# Mutational analysis of a minibinder against a nucleic acid-binding protein

The target is a nucleic acid-binding protein.

Target sequence: MHASAVGLAPVAPRGSSPPVSSERGVSTLQRMARYAIDAPTLLHLVDAGLSVHPGHQLVAPRSIHSAALELLLREVRLGARSEKEALERHDRMTELKMRLLGDRVSRRTAWQIAREHDWDGLRDAEYLAIARLQADALVTVDADLAARAAGITRVATVQGLLAA

Starting binder sequence: MKELEELLEEFKEYLKSKGFKDIEEFERFLEASEDDEGVDIFYQFRKQVEYAYEQGDYELAEELQRESIEALKEYLEEQ

All structures and outcomes described here are computed predictions rather than measurements, and real binding may differ.

1. The first trial models Y43→R with Q79→E, and the pair appears to impair binding severely relative to the parent sequence (the best design so far, here the starting one). Binder Y43, in helix 3, rests against target R34, Q134, A135 and D136 and hydrogen bonds to D136, while the binder's terminal Q79 has no lasting contact. The variant cannot be placed reliably on the target, possibly because arginine replaces a flat ring with a positive charge beside target R34.

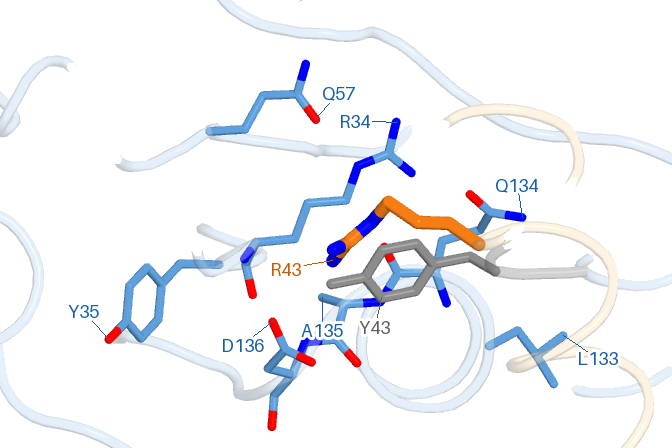
Y43→R near target R34, Q134, A135 and D136, with the old side chain gray, the new one orange and target residues blue. Each close-up shows one of several predicted models, with close polar atoms joined by dashes; the text goes by what most predictions agree on, which may be fewer bonds.

2. Carrying E25→L, K47→I and Q55→Y, the binder is predicted to bind far less well than the parent sequence. Only binder K47 is substantially engaged beforehand, lying against target L133 and hydrogen bonding to the backbone of target A135. An isoleucine side chain cannot make that bond, but with three mutations and no dependable pose, the cause remains uncertain.

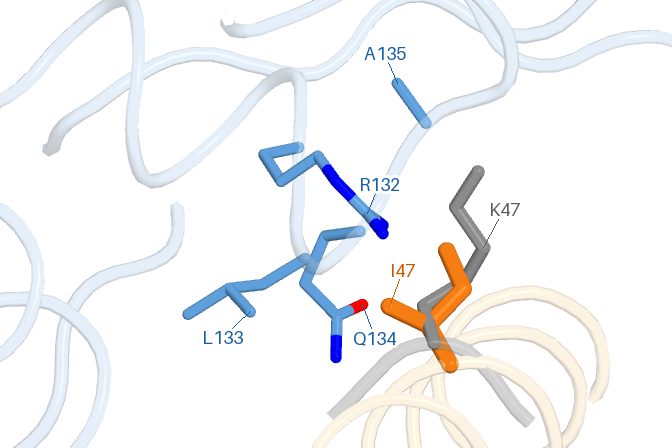
K47→I beside target R132, L133 and A135.

3. Together, V39→N, Y43→D and E54→Q are expected to make the binder hold the target much less tightly. In the parent sequence, V39 meets target M32, Y43 covers target R34 and Q134 to D136, and E54 forms a salt bridge with target R132. No convincing complex emerges, plausibly because the mutations remove nonpolar surface and a charge pair while placing an acid near target D136.

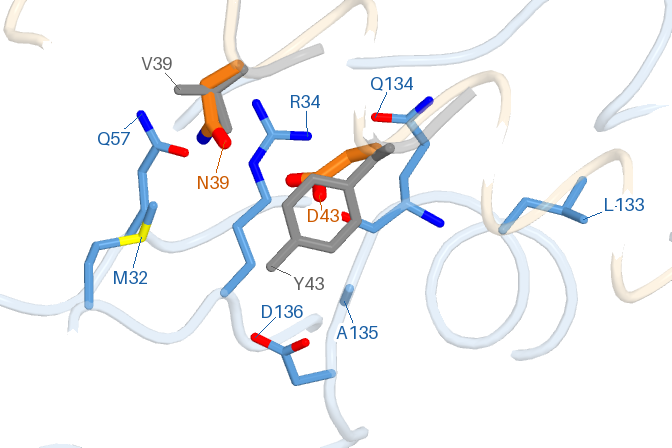
Y43→D and V39→N with target M32, R34 and D136.

4. With the parent sequence as the baseline, E31→F raises predicted affinity. The glutamate, in binder helix 2, contacts only target M32, whereas phenylalanine reaches target M32, A33 and Q57. The binder also shifts, bringing its V39 against target R34. A hydrophobic ring probably suits the methionine and alanine better than a carboxylate, which is costly to remove from water. E31→F is carried forward.

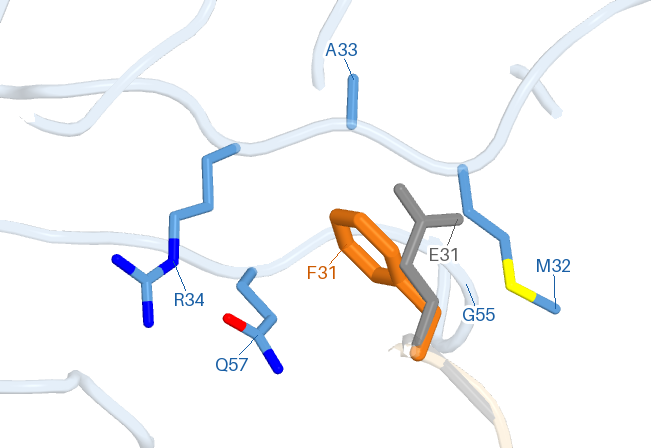
E31→F beside target M32, A33 and Q57.

5. The variant with Y43→F and Y51→L seems, in the model, to bind far more weakly than the parent sequence. Binder F43 keeps the tyrosine's packing but lacks its hydrogen bond to target D136. Binder Y51 spans target T109, R132 and L133, of which leucine retains only R132. Binder K47 also loses its hydrogen bond to target A135, and binder E50 its salt bridge to target R132. This trial cannot separate the two mutations.

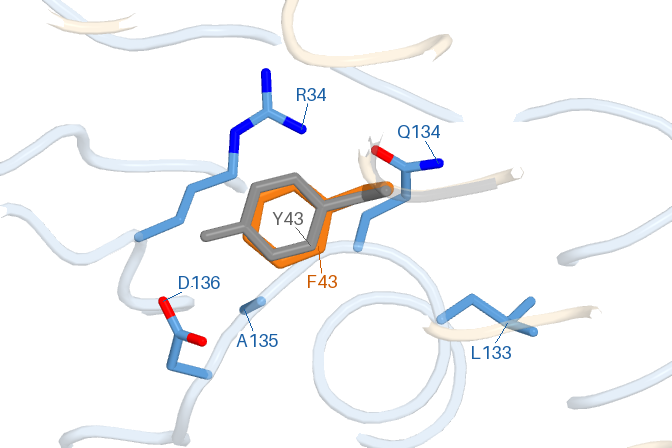
Y43→F among target R34, Q134, A135 and D136.

6. Modeled here are E24→V, R28→S and Y43→F, which appear to weaken binding greatly. Neither E24 nor R28 holds a steady target contact in the parent sequence, so the only evident cost is the hydroxyl that bonds to target D136. The variant has no trustworthy pose, and the contacts do not clearly account for so large a loss.

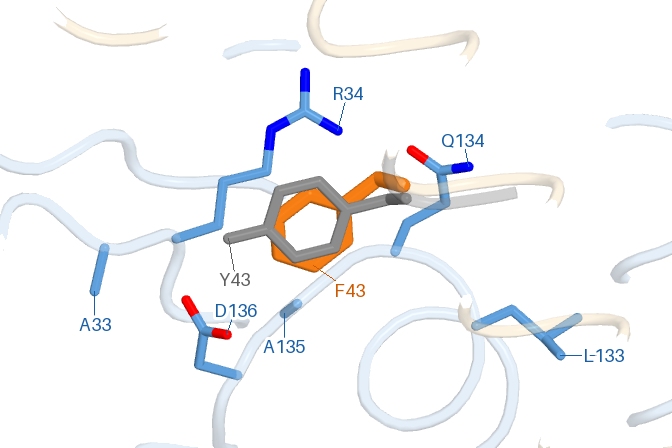
Y43→F with target A33, R34 and L133 to D136.

7. With V39→L and Y43→F, the binder is improved in predicted binding over the parent sequence. Binder F43 preserves the ring's packing on target R34 and Q134 to D136, so the hydrogen bond seems dispensable in this setting. Binder L39 only grazes target R34 and Q57, where valine sat against R34. The pose shifts, but these contacts do not explain the gain, and neither mutation can be credited alone. Both are carried forward.

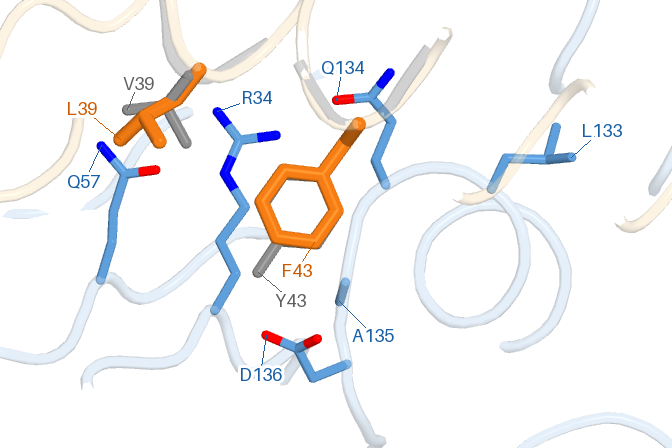
Y43→F and V39→L near target R34, Q57 and D136.

8. Put simply, Q48→I is predicted to make the binder stick much less tightly. Both side chains lie against target L133, so the contacts offer no direct explanation, although the binder moves somewhat. One possibility is that isoleucine, which branches close to the backbone, fits this part of helix 3 less easily than flexible glutamine.

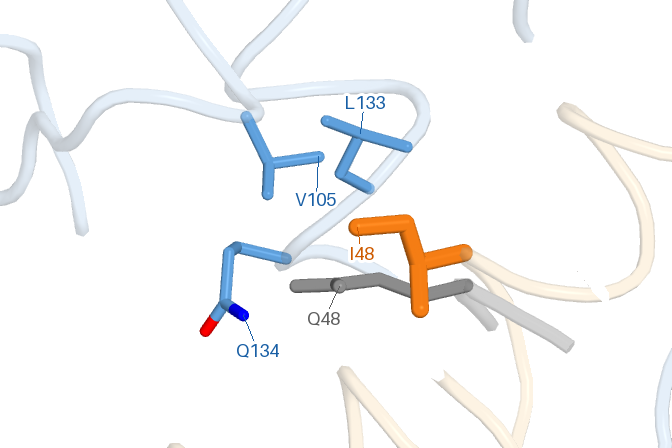
Q48→I beside target V105, L133 and Q134.

9. Against the parent sequence, F31→I with E34→R sharply lowers computed affinity. Binder F31 covers target M32 and A33, and binder E34, in a loop, forms a salt bridge with target K97. The variant finds no well-defined position on the target. Losing the ring and setting a positive charge opposite the lysine could each contribute.

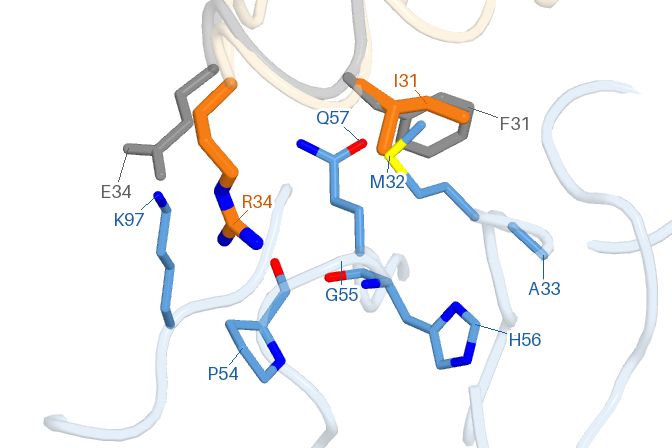
F31→I and E34→R with target M32, A33 and K97.

10. The variant with K12→I and R28→S is predicted to bind about as strongly as the parent sequence, which is retained. Binder K12 only brushes target G15, and binder R28 leans on target M32. Neither replacement keeps a steady contact, suggesting that these interactions contribute little here.

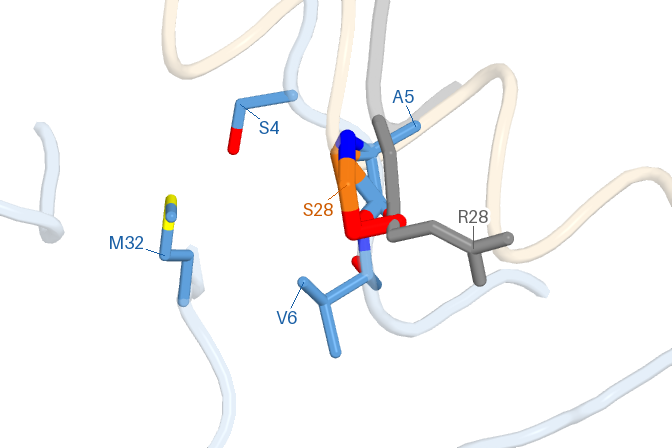
R28→S near target S4, A5, V6 and M32.

11. This trial models K21→E, which appears to leave binding essentially unaffected. Neither lysine nor glutamate engages the target steadily from this binder loop, which probably explains why a charge reversal is tolerated. The mutation is not kept.

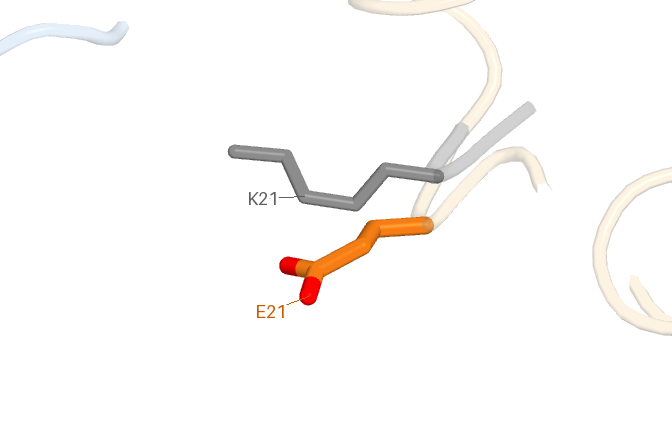
K21→E, with no target residue near enough to draw.

12. Bearing R28→S and Y51→L, the binder is weaker in predicted binding than the parent sequence. It adopts a different pose, in which S28 gives up the contact with target M32 and L51 touches target R132 but not T109 or L133. Since R28→S is tolerated in trial 10, the missing tyrosine is the likelier cause.

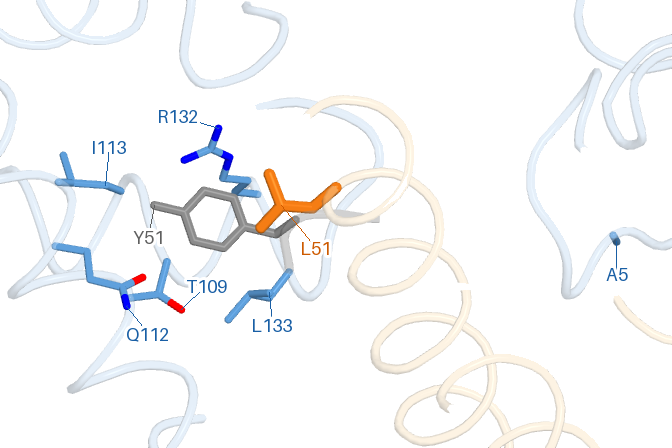
Y51→L beside target T109, R132 and L133.

13. In combination, I23→V, Q48→T and Y51→E are expected to loosen binding greatly. Binder I23 has no regular partner on the target, whereas binder Q48 and Y51 both rest on target L133. No reliable pose is obtained. Glutamate could in principle pair with target R132, but that opportunity apparently does not offset the other changes, including the loss of the ring.

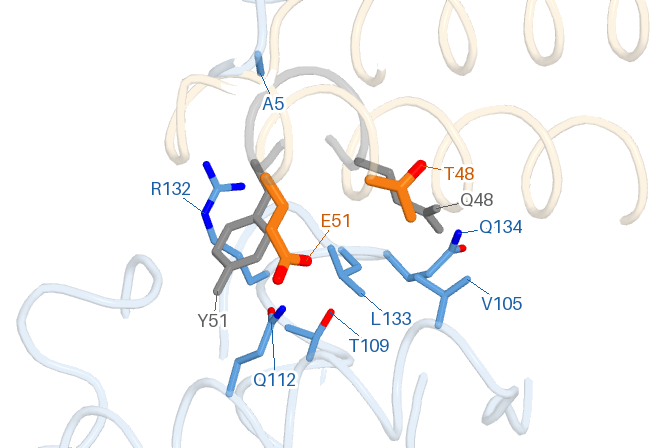
Y51→E and Q48→T with target V105, T109, R132 and L133.

14. Relative to the parent sequence, D40→Q, F43→V and A52→M lower predicted affinity steeply. Binder D40 forms salt bridges with target R34 and R99, which neutral glutamine cannot reproduce, and valine offers much less surface than binder F43. Binder A52 makes no persistent contact. The first two mutations are thus the likelier causes, although the variant's placement is too uncertain to confirm this.

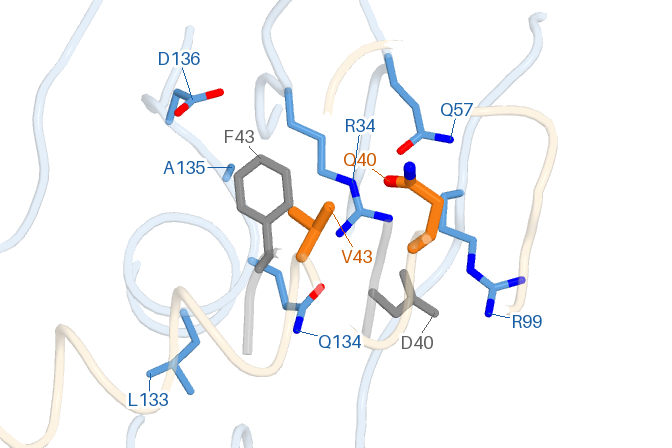
F43→V and D40→Q near target R34, R99, Q134 and D136.

15. The variant with Y51→L and Q55→E seems, by prediction, to bind far less strongly than the parent sequence. Leucine again keeps only target R132, and binder E50 and E54 both lose their salt bridges to that arginine. Binder position 55 gives up merely a glancing contact with target E116, so suspicion falls mainly on Y51→L.

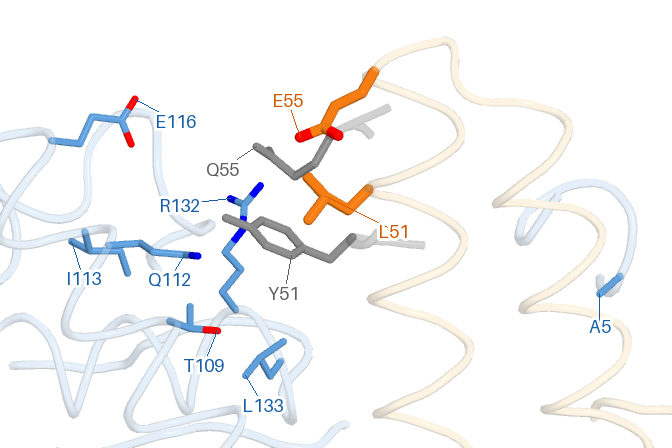
Y51→L and Q55→E with target T109, E116, R132 and L133.

16. Modeled in this case are L4→M, A52→L and Y58→Q, which appear to enhance binding. These positions, in binder helices 1, 3 and 4, make no sustained target contact before or after, so direct contacts do not explain the result. The pose is different, perhaps through altered packing among the binder's helices. All three are carried forward, their separate contributions unknown.

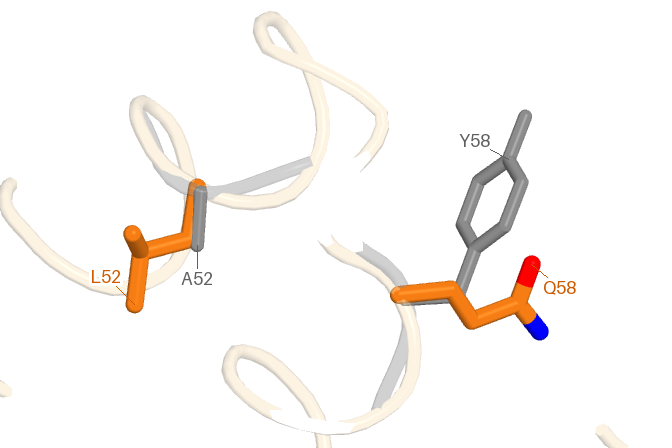
Y58→Q and A52→L, with no target residue near enough to draw.

17. Carrying Y51→L alone, the binder is greatly impaired in predicted binding relative to the parent sequence. Packing on target T109 and L133 disappears, as do the salt bridges from binder E50 and E54 to target R132. This isolates the mutation shared by trials 5, 12 and 15, and suggests that tyrosine both covers the surface and holds helix 3 where its acids can reach the arginine.

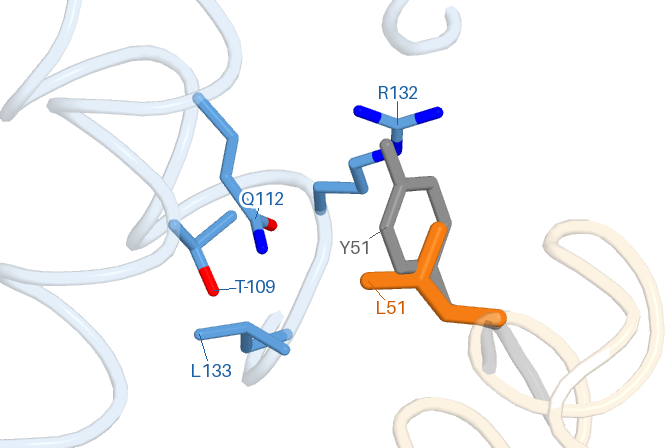
Y51→L among target T109, Q112, R132 and L133.

18. F29→Y is predicted to leave the binder sticking about as tightly as before. In binder helix 2, phenylalanine skims target R14 and tyrosine skims target S16. Exchanging one marginal contact for another presumably matters little, and the parent sequence stands.

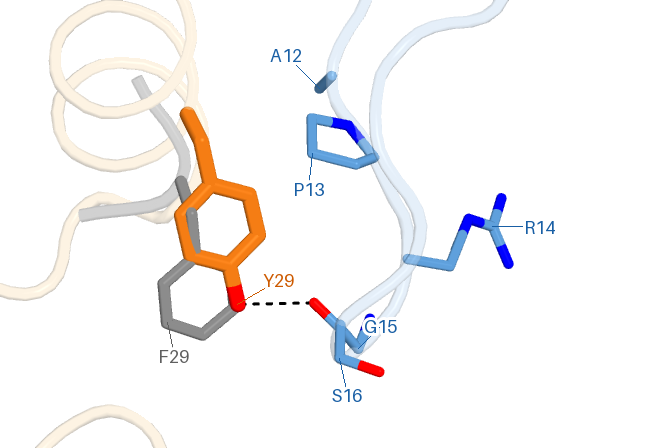
F29→Y near target R14, G15 and S16.

The best design is that of trial 16, which carries L4→M, E31→F, V39→L, Y43→F, A52→L and Y58→Q. Its interface is modeled with confidence, and it is predicted to bind far better than the starting design.

Final binder sequence: MKEMEELLEEFKEYLKSKGFKDIEEFERFLFASEDDEGLDIFFQFRKQVEYLYEQGDQELAEELQRESIEALKEYLEEQ

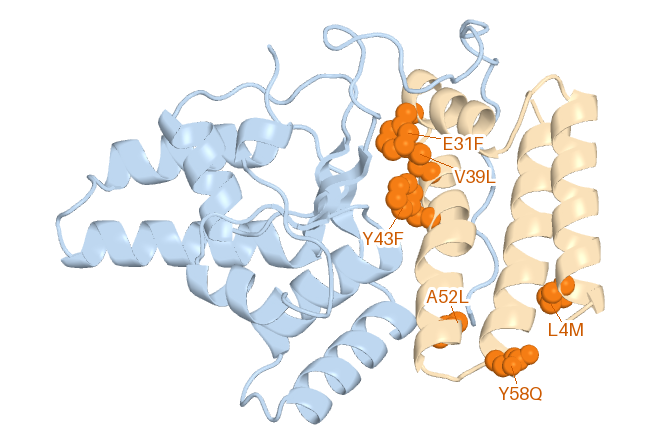
The final complex, with the target pale blue, the binder pale orange and side chains that differ from the start as orange spheres.

Against this target, the predictions favor aromatic side chains surrounded by acids. Binder F31 lies on target M32, A33 and R34, binder F43 on target R34 and Q134 to D136, and binder Y51 on target T109, R132 and L133. Single mutations support phenylalanine over glutamate at binder position 31, glutamine over isoleucine at 48 and tyrosine over leucine at 51. Position 43 accepts tyrosine or, alongside L39, phenylalanine.

The binder's acids meet a largely basic target surface: E34 pairs with target K97, D36 with target R99, D40 with target R34 and R99, and E50 and E54 with target R132. Binder R46 complements target D136, and binder K47 bonds to the backbone of target A135.

The predictions disfavor charged or smaller aliphatic replacements for the three rings. They also disfavor variants that replace binder E34, D40, K47 or E54, although these positions are only ever changed in combination with others. Peripheral binder positions such as 12, 21 and 29 tolerate the substitutions tried, while mutations outside the contact surface can still improve predicted binding.